The target was the TetR C-terminal Proteobacteria-type domain-containing transcriptional regulator from Erythrobacteraceae.

Target sequence: MRDHFTLRQIPSGALRDRLRVIGEAMVAFLSREEMIRFDRRIAAETEHEPEIGAAFLAAGPHRMKRNFGMLLAAMAEAGELALDDPELAAEQFASMCKGMGDIERRFGQPNDPAYNSKRIEGAVEVFCRAYAVDKCERN

Starting minibinder: MEDPDELMENLREIFESLLEAFGIFIKILRKRVERLLEEEDVDEEEAEEHPELLKKYERDLRKFRETLDEDLEDFEEEFERAMRREEE

All structures and outcomes here were predicted by a model, and none was tested in the lab.

## Design 1: L7F/F79L

Binder L7, on helix 1, touched target R18 and I22, while F79, on helix 2, lay against D17, R18 and V21. The double mutant outperformed the start in silico and became the current lead. F7 additionally reached target L71 and M75, and L79 kept its predecessor's partners. The ring probably filled more hydrophobic space, though neither mutation was tried alone.

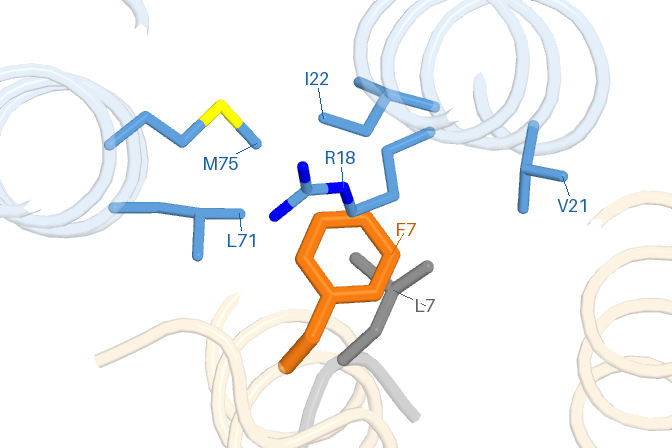
L7F beside target R18, I22, L71 and M75, with the old side chain gray, the new one orange and target residues blue. The close-ups each come from a single predicted structure, whose polar contacts are dashed; the text follows the consensus of the predictions, so the two can differ.

## Design 2: F15H/A82F

Binder F15 rested on target A25, M26 and F29, and A82 on D17. Predicted binding was weaker than the current lead's. H15 lost M26, and F82 found no new partner. A smaller, polar ring probably suited the greasy patch poorly.

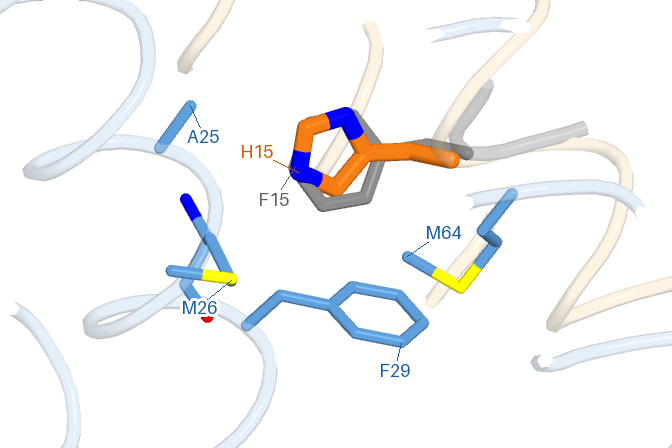
F15H with target A25, M26, F29 and M64.

## Design 3: F22H/D60G/E86P

Binder F22 sat among target M35, F38, I42 and F56. D60 formed a salt bridge with target R37, and E86 touched G13. This design ranked far lower, and the model could not place it reliably. Polarity in a hydrophobic cluster, a missing carboxylate and two helix-weakening residues were all plausible causes.

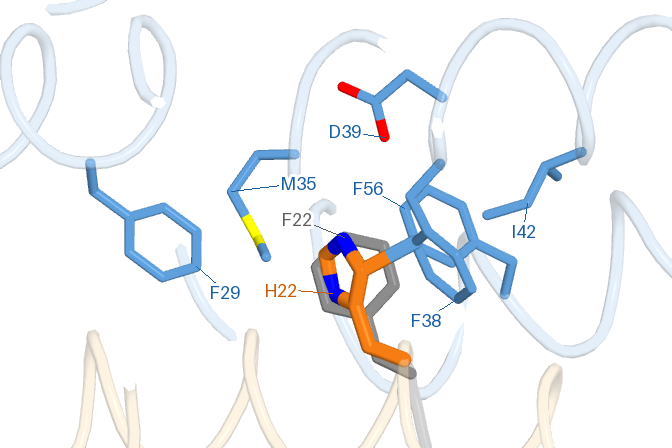
F22H with target M35, F38, I42 and F56.

## Design 4: P4I/F7E

Binder P4 had no consistent partner, whereas F7 contacted target R18, I22, L71 and M75. The pair underperformed in silico, and no dependable binding mode emerged. A carboxylate among mostly nonpolar neighbors was the likelier problem, even with R18 nearby.

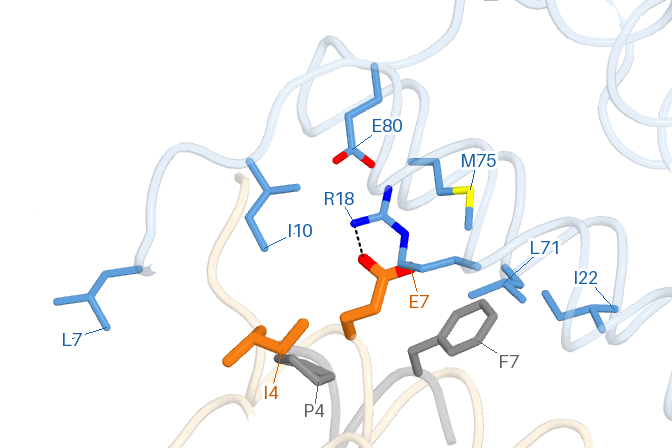
F7E and P4I with target R18, I22, L71 and M75.

## Design 5: F7H/A21R

This design changed binder F7 again, in its site by target I22, L71 and M75, along with A21, which faced F56 and A59. By the model, it was far less likely to bind, and its position was uncertain. Histidine may have been too polar, or arginine too bulky for alanine's space.

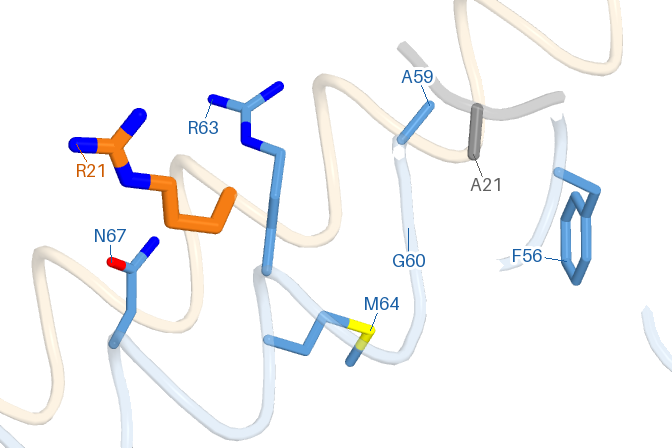
A21R, laid onto the current lead's pose, with target F56, A59, G60 and R63.

## Design 6: A21G/F22L

Both mutations shrank helix 1 side chains: binder A21 against target F56 and A59, and F22 against M35, F38, I42 and F56. The design ranked higher and took over as the current lead. G21 only grazed the target and L22 lost I42, but binder S17 gained target M64, I24 gained A55, and R32 formed a salt bridge with E49. Less bulk may have let the helix settle more snugly.

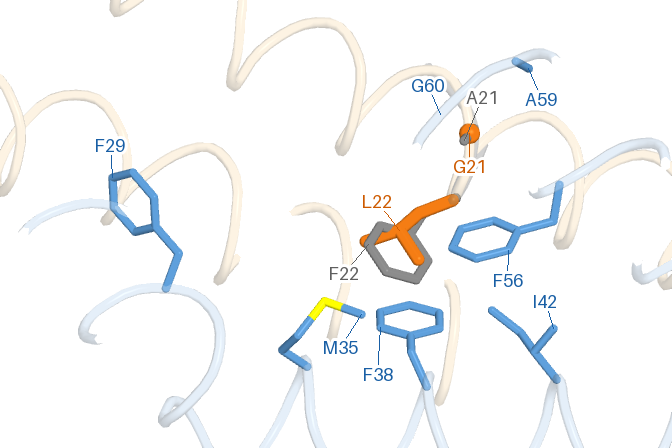
F22L and A21G with target M35, F38, I42, F56 and A59.

## Design 7: F15I/S17N/T67F

Binder F15 covered target A25, M26, F29 and M64. S17 hydrogen-bonded to target N67, and T67 to R32. Together the mutations weakened predicted binding. N17 kept its hydrogen bond, F67 could only lean on R32, and I15 retained just F29. As with H15, reduced coverage of this patch probably contributed.

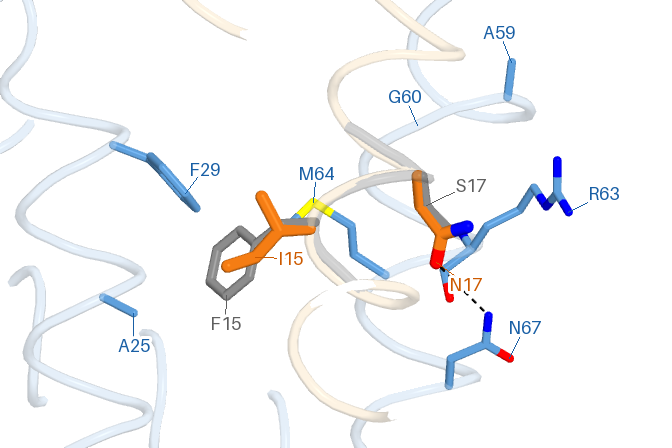
S17N and F15I with target A25, F29, R63, M64 and N67.

## Design 8: F7S/L22K

Binder F7 occupied the site by target I22, L71 and M75, and L22 the cluster of M35, F38 and F56. The variant underperformed badly in silico, leaving no trustworthy arrangement to inspect. Serine would leave a gap and lysine would bring charge into a nonpolar pocket, so either could have been responsible.

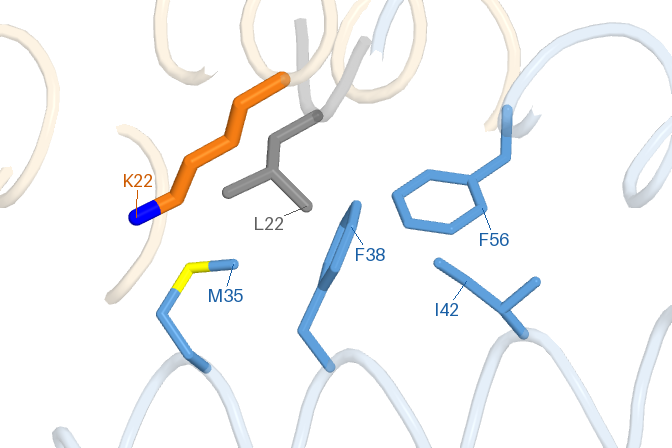
L22K with target M35, F38, I42 and F56.

## Design 9: L68H/F75H

On helix 2, binder L68 touched target F29, and F75 lay across V21, E24 and A25. The ranking was about unchanged, so the current lead stayed. Both histidines kept those partners, suggesting that these positions tolerated some polarity.

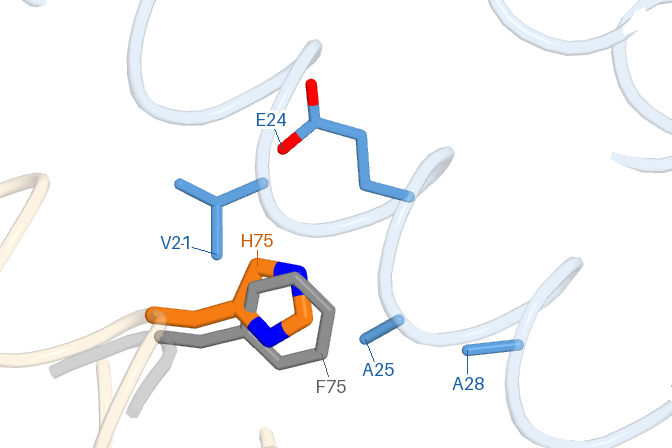
F75H with target V21, E24, A25 and A28.

## Design 10: F64L/E78Y

Binder F64 contacted target F29, R32 and M35. E78 formed a salt bridge with target R20 but also sat near the acidic E24. Predicted binding was stronger, making this the current lead. L64 added target E34 and F38, while Y78 hydrogen-bonded to D17 and R20 and touched V21. A better leucine fit, relief of charge repulsion, or both could explain the gain.

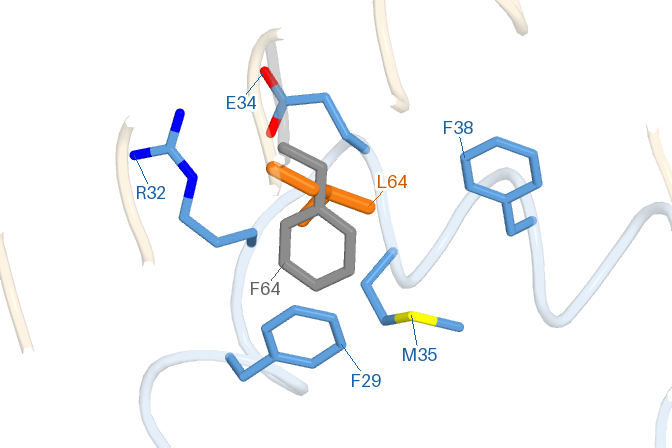
F64L with target F29, R32, E34, M35 and F38.

## Design 11: L18Y/L68P

Binder L18 nestled among target F29, F56, P61 and M64, and L68 also touched F29. This combination ranked lower. Y18 added target M35, but P68 lost its contact and binder L64 came off F29. Proline probably distorted helix 2, although a buried tyrosine hydroxyl may also have been costly.

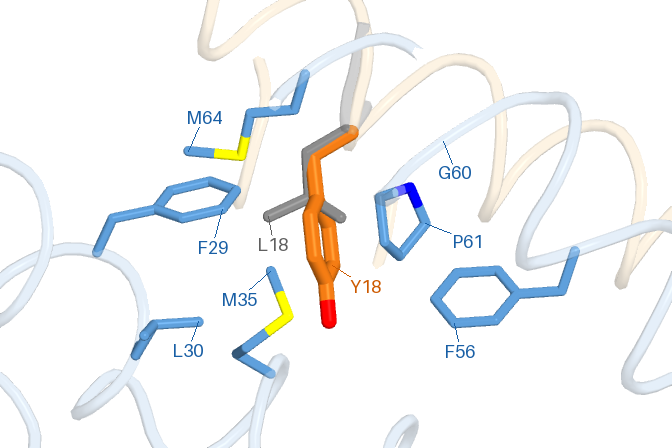
L18Y with target F29, M35, F56, P61 and M64.

## Design 12: E2L/L79Y

Binder E2, in the N-terminal loop, had no lasting contact, and L79 rested on target D17 and R18. The design performed about like the current lead in silico and was not kept. L2 brushed target R18, L71 and A74. Y79 gained a hydrogen bond to R18 while binder Y78 lost its bond to R20, possibly an even trade.

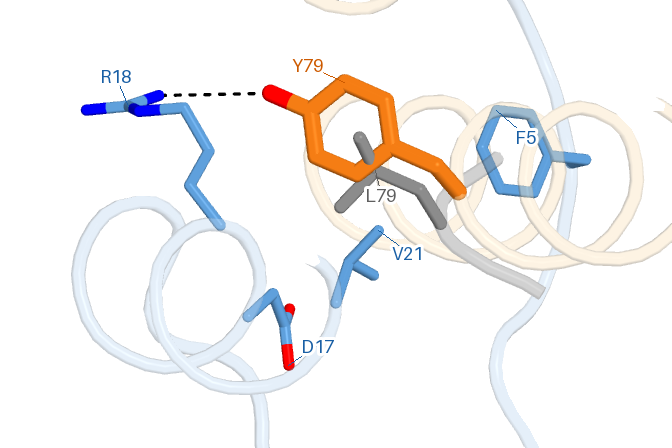
L79Y with target D17, R18 and V21.

## Design 13: E20L/E87W

Binder E20 formed a salt bridge with target R63, while E87, near the C-terminus, had no regular partner. Predicted binding hardly moved, and the current lead stood. L20 only skimmed target A59 and R63, and W87 found no steady contact. The salt bridge apparently contributed little.

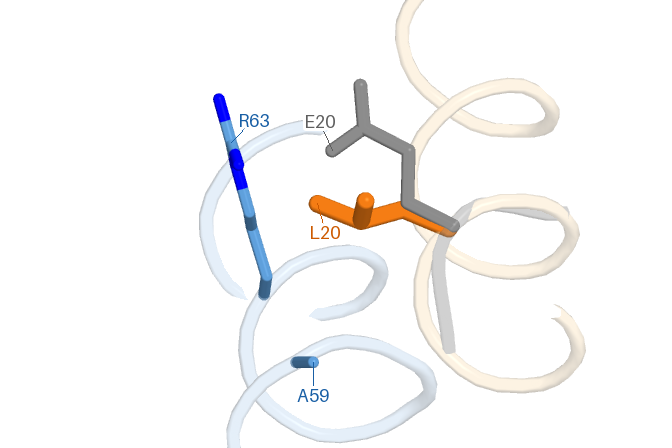
E20L with target A59 and R63.

## Design 14: A82I/E87I

Binder A82 touched target D17, and E87 made no stable contact. The model rated this variant about as likely to bind as the current lead, which was retained. I82 still touched only D17 and I87 stayed unengaged, so the added hydrophobic bulk seemed to have little to pack against.

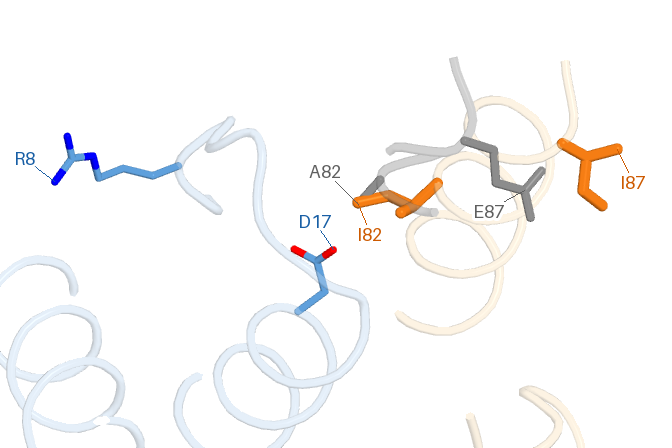
A82I and E87I with target R8 and D17.

## Design 15: Y57H/L64Q

Binder Y57 lay on target F38 and R41, and L64 contacted F29, R32, E34, M35 and F38. Predicted binding was far weaker, and the binder shifted on the target. H57 kept only F38. Q64 hydrogen-bonded to the backbone of target F29 but lost E34, M35 and F38. That bond probably could not repay the lost hydrophobic packing, though H57 may have shared the blame.

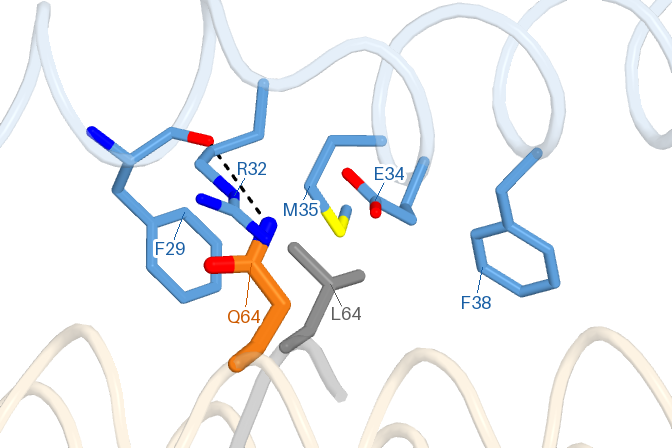
L64Q with target F29, R32, E34, M35 and F38.

## Design 16: E2M/P51K/Y57L

Neither binder E2 nor P51 had a persistent partner, while Y57 touched target F38 and R41. The triple mutant outperformed the current lead in silico and replaced it. M2 reached target L71, A74 and M75 and made a backbone hydrogen bond to R18. L57 kept F38, binder L53 picked up R41, and K51 stayed off the interface. Methionine's reach plausibly helped, but so might removing a proline from helix 2.

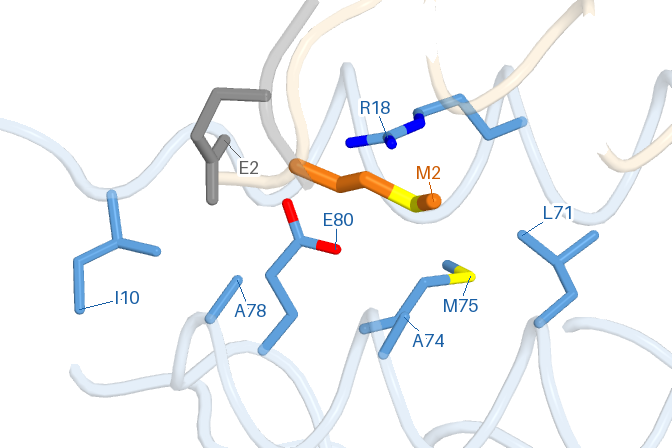
E2M with target R18, L71, A74 and M75.

## Design 17: L22F/L72D

Binder L22, against target M35, F38 and F56, reverted to phenylalanine, and L72, which just grazed A25, became aspartate. By the model, this design was less likely to bind. F22 regained target I42, but D72 had no steady contact, binder L18 lost F29, and F75 lost V21 and E24. The ring may have displaced the helix, or aspartate may have disturbed the binder's own packing.

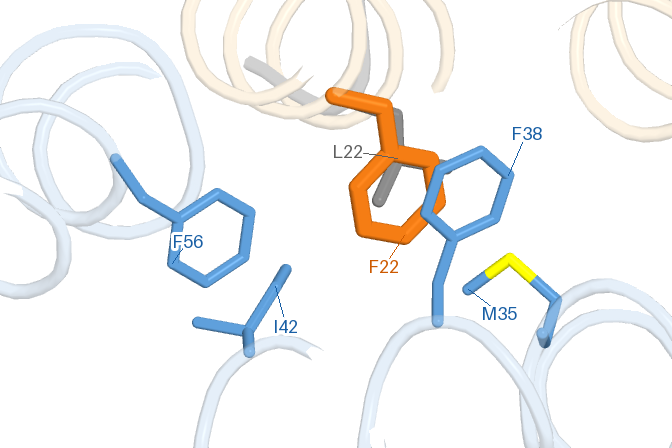
L22F with target M35, F38, I42 and F56.

## The best design and what the predictions favored

Design 16 was the best overall, ranking far higher than the start with a confidently predicted interface. It carried E2M/L7F/A21G/F22L/P51K/Y57L/F64L/E78Y/F79L.

Final sequence: MMDPDEFMENLREIFESLLEGLGIFIKILRKRVERLLEEEDVDEEEAEEHKELLKKLERDLRKLRETLDEDLEDFEEYLERAMRREEE

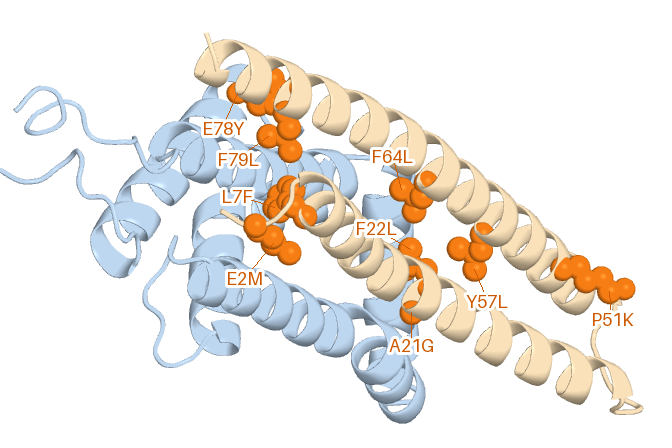
The final complex, with the target pale blue, the binder pale orange and side chains that differ from the start as orange spheres.

Mutations always came in groups, so single-position preferences remained inferences. The predictions favored a hydrophobic face on binder helix 1: F7 by target I22 and L71, F15 across A25, M26 and F29, and L18 and L22 in the patch formed by F29, M35, F38 and F56. A small residue suited binder position 21, and M2 extended the interface toward target L71 and M75. On helix 2, they favored leucines at 57 and 64 against target F38, and a tyrosine at 78 able to hydrogen-bond to D17 and R20.

Binder positions 20, 68, 75, 79, 82 and 87 tolerated some change, but extra hydrophobic bulk near the C-terminus brought no predicted gain. The things to avoid were polar or charged residues at binder positions 7, 15, 22 and 64, a smaller side chain at 15, a large one at 21, and new prolines within the helices.